Shaping a nanobody against Legionella VirK

The starting design is a 113-residue nanobody that lays all three CDR loops across the strands of its target, the Legionella protein VirK, and reaches the loops at their edges. All structures and outcomes here are computed, and none has been tested by experiment.

Target: MKKSIAFCMFVALNVQAAPLASYEQIVEAVHNGLGIRYVVDWDLCKTSVPEIPPEFSSSYTPDNVIISKKGMLASRGMTYTHEIRQAPGLGPVNQAYVYMLDNNNVLKVINRFLDPVTNIEKMKAVEATCVLGEGVKVFSIA

Starting binder: QVQLQESGGGLVQPGGSLRLSCAASGTSFEDYFMGWYRQAPGKERELVASIFIDGSTFYAESVEGRFTISRDNVKNTLYLQMNSLKPEDTAMYYCRDFYDDSWGQGTQVTVSS

The predicted pose of the binder on its target:
Amino acid sequence: MKKSIAFCMFVALNVQAAPLASYEQIVEAVHNGLGIRYVVDWDLCKTSVPEIPPEFSSSYTPDNVIISKKGMLASRGMTYTHEIRQAPGLGPVNQAYVYMLDNNNVLKVINRFLDPVTNIEKMKAVEATCVLGEGVKVFSIA
Amino acid sequence: QVQLQESGGGLVQPGGSLRLSCAASGTSFEDYFMGWYRQAPGKERELVASIFIDGSTFYAESVEGRFTISRDNVKNTLYLQMNSLKPEDTAMYYCRDFYDDSWGQGTQVTVSS
Repeated sequence: MKKSIAFCMFVALNVQAAPLASYEQIVEAVHNGLGIRYVVDWDLCKTSVPEIPPEFSSSYTPDNVIISKKGMLASRGMTYTHEIRQAPGLGPVNQAYVYMLDNNNVLKVINRFLDPVTNIEKMKAVEATCVLGEGVKVFSIA
Repeated sequence: QVQLQESGGGLVQPGGSLRLSCAASGTSFEDYFMGWYRQAPGKERELVASIFIDGSTFYAESVEGRFTISRDNVKNTLYLQMNSLKPEDTAMYYCRDFYDDSWGQGTQVTVSS
């Protein structure tokens, strides 16, 4: 029996996700049923605290994205953490964060640090303003 | 740019009620993240209540069950219904638009016997 090798050349494309370049591309991705991931370089953002700990980046993949009639693309999340690196000794918190991206490619982030039982803020909220393509990149995810 | 004006403060006895209003002007806004803060003399401002874009709410433990935040998008007005007021609620109350980082001038609430 001669085996015809059905040569399925699957070229494994190493496709690196490019960041979405604009608010409009992000909204289109969300309307097409894609998730999004924020990657923030906090040193490149305007923050409410005058002193930022050593340079770092972080990412956030919201479970839900809201797009309002006025075009605000908003998400919120909460993460329990045992200790905050920037405030050692503070103890456990629920880190409640809000991400709001407007149609001018400006992201506002608000991080609140709540007592997990009482909901009292254990430290002053940290707020940041970042520009898409400068202090924040956004990627689509399948 | 959003401009905010609080009203509805005043002097009230313990156990009484007040409804604070925060009127937005300068631009129409809907479904934005807004909140009420208060500041007692010699204290830092503290978040009392907030309402997120989807209508979900947050309350500080000290006011939960007594205060209700709501929003009227037709009037562009944020409300704080304050029931069962206590002397500890005495403060200047401010509304805030979190995105624009806009604050009102404040309205005084005084709860005293």

Numbering is sequential along each chain, with no antibody scheme. The binder's Phe33 and Phe52 cover a hydrophobic patch formed by target Ile66, Val98 and Met100, while its Asp54 and Ser56 engage target Arg76. In CDR3, binder Tyr99 hydrogen-bonds to target Asp102, and binder Arg96 pairs with target Glu127. Each step makes replacements in the running best, initially this design.

Does D54Y/F58S/R96I undermine what the running best already does well? Yes, predicted binding is far worse. Binder Asp54 in CDR2 and Arg96 in CDR3 give up the charges that pair with target Arg76 and Glu127, and Phe58 loses the ring that rests on target Leu114 and Asn119. The variant has no reliable pose, and the blame cannot be assigned to one replacement.

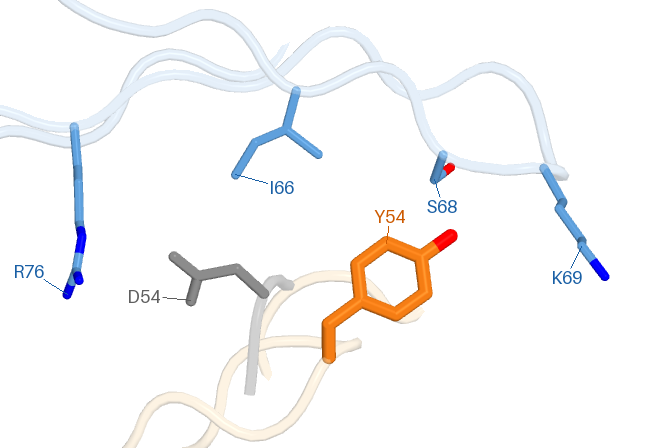
D54Y overlaid on the earlier pose, with the old side chain gray, the new one orange, and target Ile66, Ser68, Lys69 and Arg76 blue. In every panel, a dashed line is a polar contact in that particular model; only those that persist from model to model count as bonds in the text.

What is the expected effect of Y32K on binding? It is likely to be severely impaired. In the running best, this CDR1 tyrosine lies against target Lys70, whereas the lysine variant cannot be placed with confidence. Swapping a ring for a positive charge beside another lysine plausibly turns packing into repulsion.

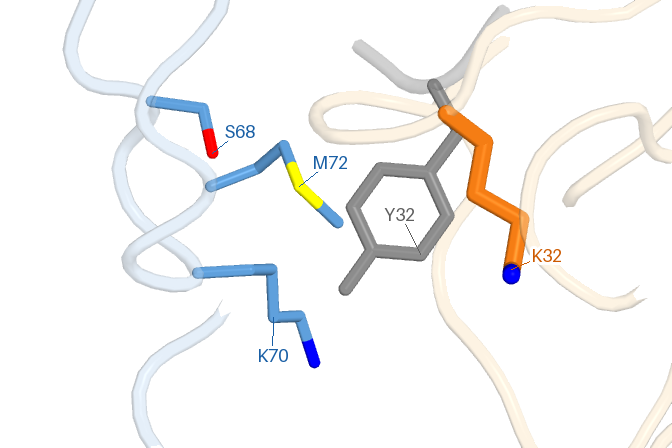
Y32K overlaid on the earlier pose, near target Ser68, Lys70 and Met72.

Does Y99R bring about stronger binding than that of the running best? No, predicted binding weakens sharply. Binder Tyr99 sits against target Met72 and Asp102, hydrogen-bonding to the latter. Arginine might seem a natural partner for that aspartate, but no dependable pose emerges, which suggests that the site needs an aromatic face more than an opposite charge.

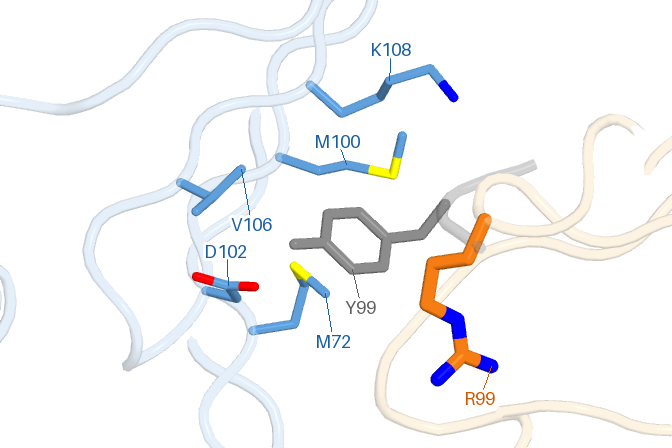
Y99R overlaid on the earlier pose, among target Met72, Met100, Asp102 and Lys108.

True or false: would D31Y/Y32T/Y59I cost the binder some of its binding? True, a large loss is predicted. In CDR1, Asp31 touches target Ser68 and Tyr32 touches target Lys70, while Tyr59 in CDR2 only grazes target Asn119. The new contacts are too uncertain to read, so the added bulk at 31 and both lost rings remain possible causes.

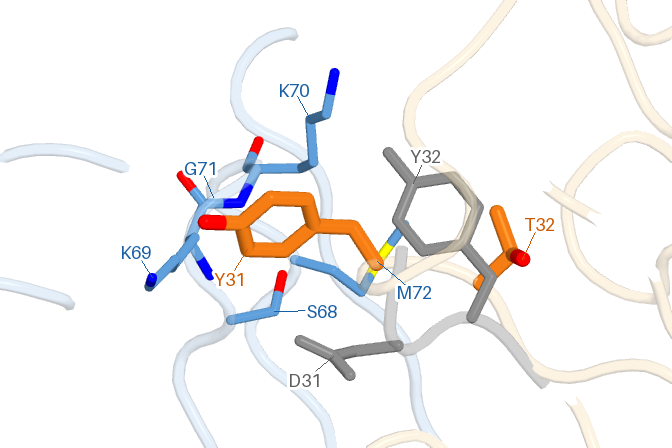
D31Y/Y32T overlaid on the earlier pose, beside target Ser68 through Met72.

For binding to the target, is S28Q/S56P an upgrade or a downgrade? It is a predicted upgrade, and becomes the running best. Binder position 28 in CDR1 trades a faint contact with target Lys70 for one with Asn104. In CDR2, Pro56 only brushes target Arg76, losing the serine's hydrogen bond.

The gains appear elsewhere. Binder Tyr32 now lies against target Ile66 and Ala74 and hydrogen-bonds to Arg76, although binder Phe33 leaves target Met100 and binder Phe52 leaves target Ile66. This reseating may explain the improvement, but neither replacement can be credited alone.

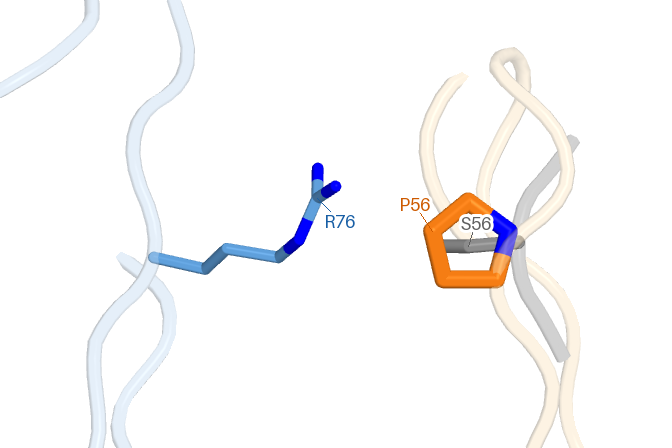
S56P beside target Arg76.

Does Y32H undermine what the running best does well? Yes, modelled binding is worse. Binder Tyr32 now covers target Ile66, Ala74, Val98 and Met100 as well as bonding to Arg76, and histidine keeps no stable contact at all. Its smaller, more polar ring probably suits this greasy patch poorly, and new contacts from binder Phe33, Pro56 and Glu61 do not make up the difference.

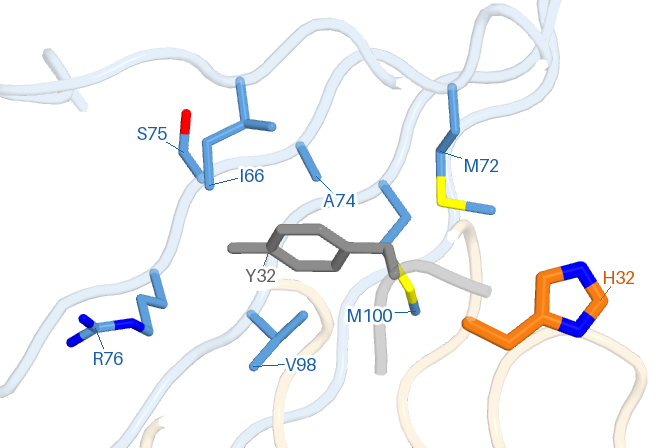
Y32H with target Ile66, Ala74, Arg76, Val98 and Met100.

How is D31A/Y32F expected to bind relative to the running best? Likely less well. Binder Ala31 loses the aspartate's light touch on target Ser68 and Lys70. Binder Phe32 keeps target Ile66, Ala74 and Met100, but drops Val98 and has no hydroxyl to offer Arg76. That missing bond is a plausible cost, though the two replacements are not separated here.

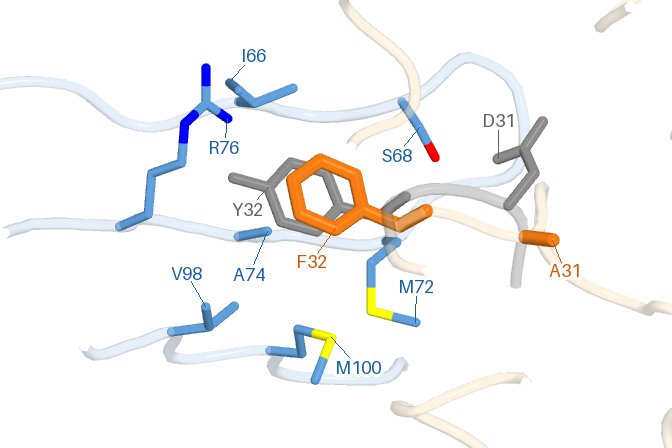
D31A/Y32F with target Ile66, Ser68, Ala74, Arg76 and Met100.

Does Y32L/F52M/D101N bring about stronger binding? No, computed binding is much weaker. Binder Leu32 meets target Ser68, Met72, Ala74 and Met100 but cannot hydrogen-bond to Arg76. In CDR2, Met52 keeps target Arg76 and trades Val98 for Ile66, Ala74 and Ser75. In CDR3, neutral Asn101 loses a salt bridge to target Lys108. The whole binder shifts and its Phe58 leaves target Leu114, so the damage may be spread across the interface.

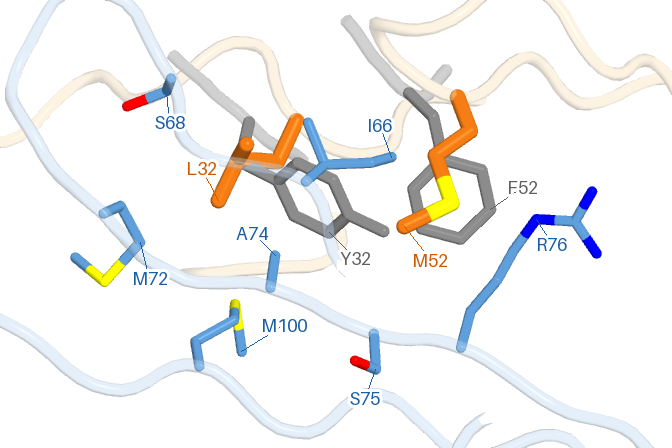
Y32L/F52M with target Ile66, Met72, Ala74, Arg76 and Met100.

True or false: would D31S/Y32R/Y99R cost some binding? True, the predicted loss is large, and no trustworthy pose remains. Binder Asp31 makes only glancing contacts, but both tyrosines cover hydrophobic surface and form hydrogen bonds. Arginines in their place would bring positive charge near target Arg76 and Lys108, probably a poor match at both sites.

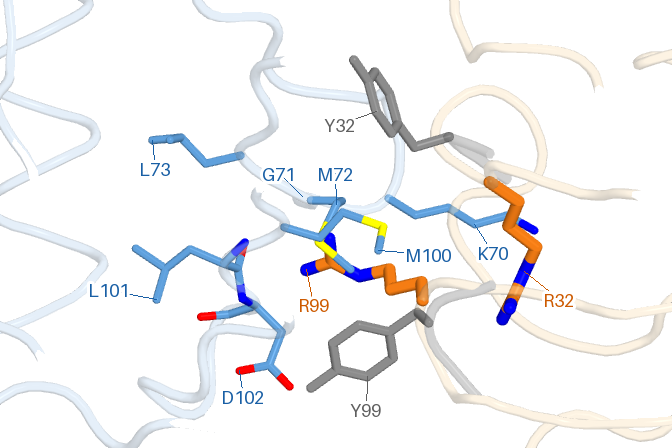
Y32R/Y99R overlaid on the earlier pose, near target Lys70, Met72, Met100 and Asp102.

Is F58L an upgrade or a downgrade? Neither: predicted binding moves sideways, and the running best keeps Phe58. Leucine at this CDR2 position touches target Leu114 and Asn119 just as phenylalanine does, and binder Phe33 picks up target Arg112. The contact appears not to require an aromatic ring.

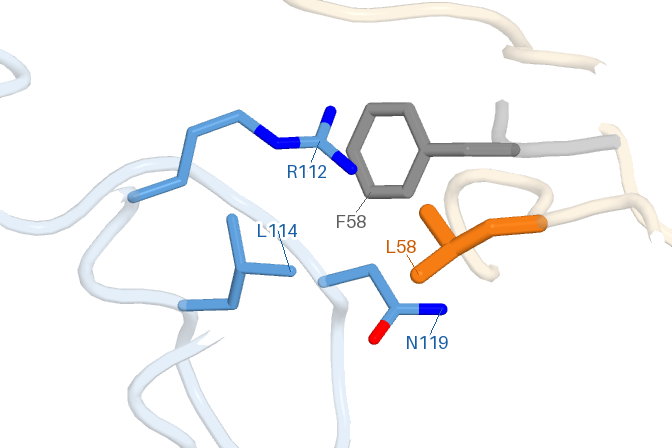
F58L with target Arg112, Leu114 and Asn119.

Does F52K/R96H undermine the running best's hold on the target? Yes, predicted binding falls steeply, with no reliable placement. Binder Phe52 rests on target Arg76 and Val98, where lysine would face a like charge and a nonpolar surface. Histidine at binder position 96, shorter and mostly neutral, is unlikely to keep the salt bridge to target Glu127. Either replacement could contribute.

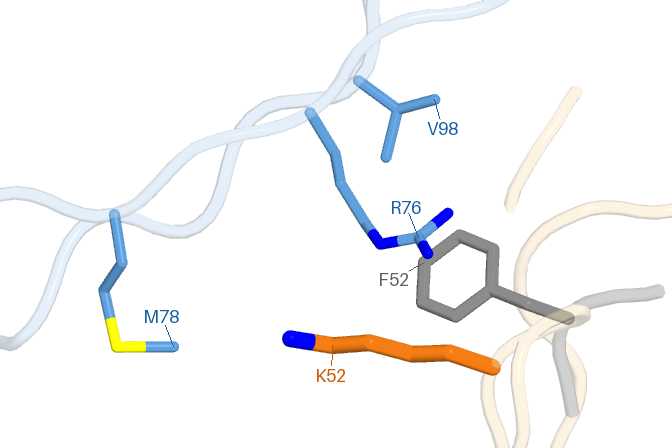
F52K with target Arg76, Met78 and Val98.

What binding outcome is expected for Q28V/S50Q? It is likely to be greatly impaired. Binder position 28 stays peripheral, grazing target Lys70 instead of Asn104. In CDR2, Gln50 turns the serine's faint contact with target Arg112 into a hydrogen bond. Meanwhile, binder Tyr99 loses its backbone bond to target Lys108, and binder Glu30 leaves target Met72. These modest changes do not readily explain so large a drop.

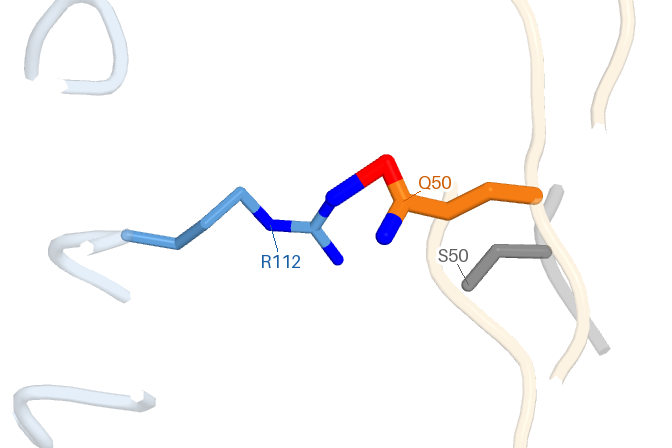
S50Q beside target Arg112.

Does F58I/Y99R produce stronger binding than the running best? No, modelled binding weakens drastically, and the pose is unresolved. Isoleucine keeps binder position 58 hydrophobic, where phenylalanine meets target Leu114 and Asn119. Arginine removes the ring that spans target Met72, Met100, Asp102 and Lys108. Since Y99R alone badly hurts the starting design, it is the likelier cause, though isoleucine is not cleared.

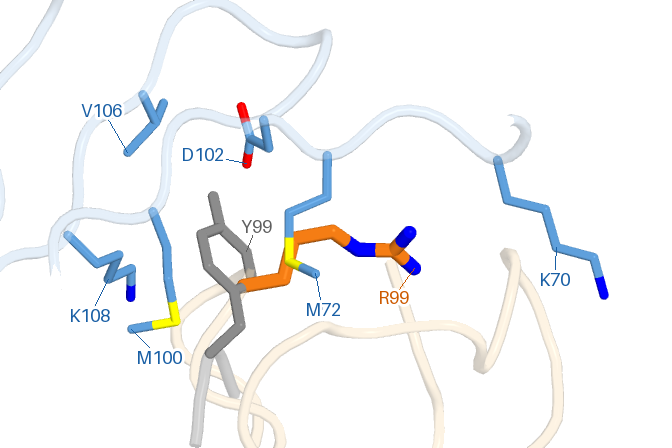
Y99R among target Met72, Met100, Asp102 and Lys108.

True or false: would Y32L on its own cost some binding? True, predicted binding declines. Leucine keeps target Ala74 and Met100 and adds Met72, but gives up Ile66, Val98 and the bond to Arg76. Binder Tyr99 and Asp101 also lose their packing and salt bridge, respectively, with target Lys108. In this setting, hydrophobicity alone seems not to replace the tyrosine.

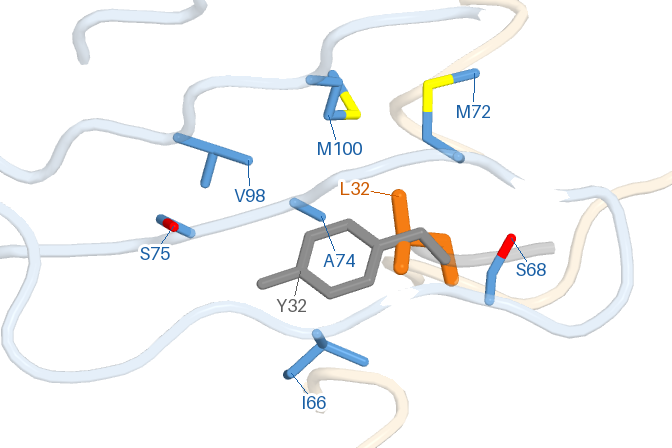
Y32L with target Ile66, Met72, Ala74, Val98 and Met100.

Is the Y99W variant an upgrade or a downgrade? Neither: computed binding is about level, so Tyr99 stays. Tryptophan covers the same target residues, adds Val106 and keeps the backbone bond to Lys108, while losing the hydrogen bond to Asp102. Set beside the arginine result, this suggests that a broad ring matters more here than the hydroxyl.

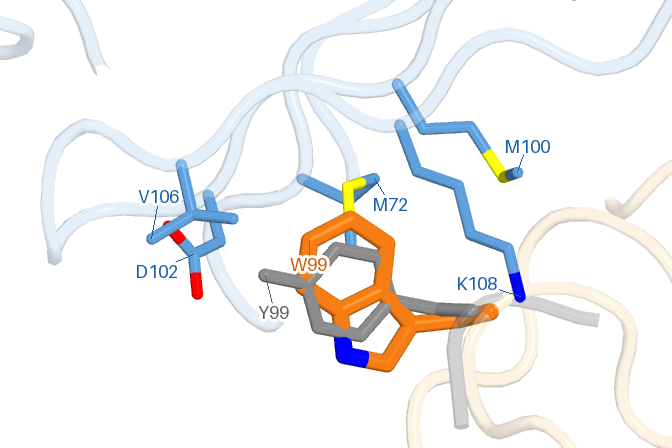
Y99W among target Met72, Met100, Asp102, Val106 and Lys108.

Does Y32I/P56D/R96K undermine what the running best does well? No, it builds on it, with better predicted binding, and all three replacements carry forward. Binder Ile32 settles on target Met72 and Met100, giving up the tyrosine's bond to Arg76. Binder Asp56 forms a salt bridge with that same arginine, which proline hardly reaches. Binder Lys96 loses the salt bridge to target Glu127, but also the close approach to positive target Lys108.

One reading is that Asp56 takes over the polar job, freeing binder position 32 to be purely hydrophobic. No replacement is isolated, however, so the gain belongs to the set.

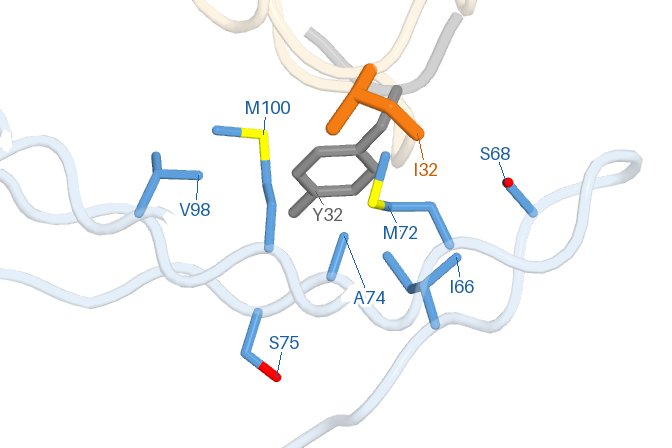
Y32I with target Ile66, Met72, Ala74, Val98 and Met100.

How is F58L expected to bind relative to this running best? Likely better, and the replacement is kept. Here binder Phe58 touches target Met78, Leu114 and Asn119, while leucine touches only the latter two. Binder Phe29 also exchanges a backbone bond to target Lys70 for packing against it. These contacts do not clearly explain the gain, but the earlier neutral result shows that a replacement's value can depend on the rest of the binder.

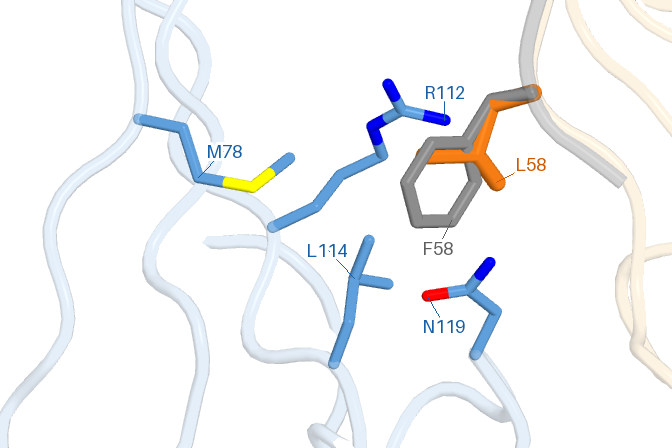
F58L with target Met78, Arg112, Leu114 and Asn119.

The overall best design carries S28Q/Y32I/S56D/F58L/R96K relative to the start. Its predicted binding is far better, and its interface is modelled with confidence.

Final binder: QVQLQESGGGLVQPGGSLRLSCAASGTQFEDIFMGWYRQAPGKERELVASIFIDGDTLYAESVEGRFTISRDNVKNTLYLQMNSLKPEDTAMYYCKDFYDDSWGQGTQVTVSS

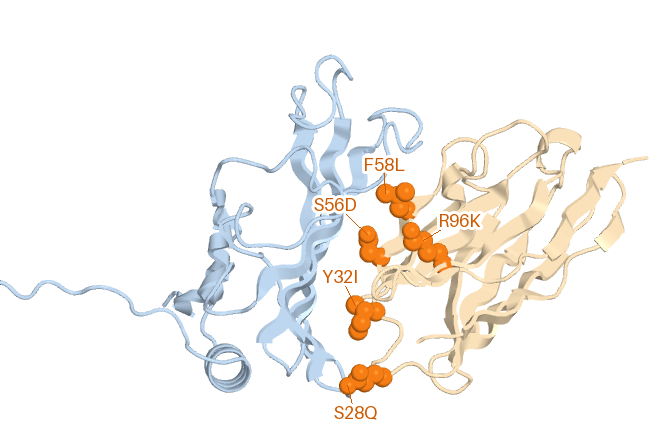
The final complex, with the target pale blue, the binder pale orange, and side chains that differ from the start as orange spheres.

Against VirK, the predictions favor hydrophobic cover over the strands, bordered by acidic and hydrogen-bonding groups. In CDR2, that means Asp54 and Asp56 both pairing with target Arg76, Phe52 lying across target Ala74, Ser75, Arg76 and Val98, and a leucine at 58 meeting target Leu114 and Asn119. In CDR3, they favor tyrosine or tryptophan at 99, over target Met72, Met100 and Lys108.

In CDR1, position 32 does best as tyrosine, or as isoleucine when accompanied by binder Asp56 and Lys96. Around the rim, binder Phe29 and Glu30 hold the target's Lys70 loop, while binder Tyr37, Tyr59 and Glu61 hydrogen-bond to target Glu121, Asn119 and Thr118, respectively.

The predictions argue against positive charge at binder positions 32 and 99. On the weaker evidence of combined replacements, they also discourage lysine at 52, glutamine at 50 and removing the acid at 54.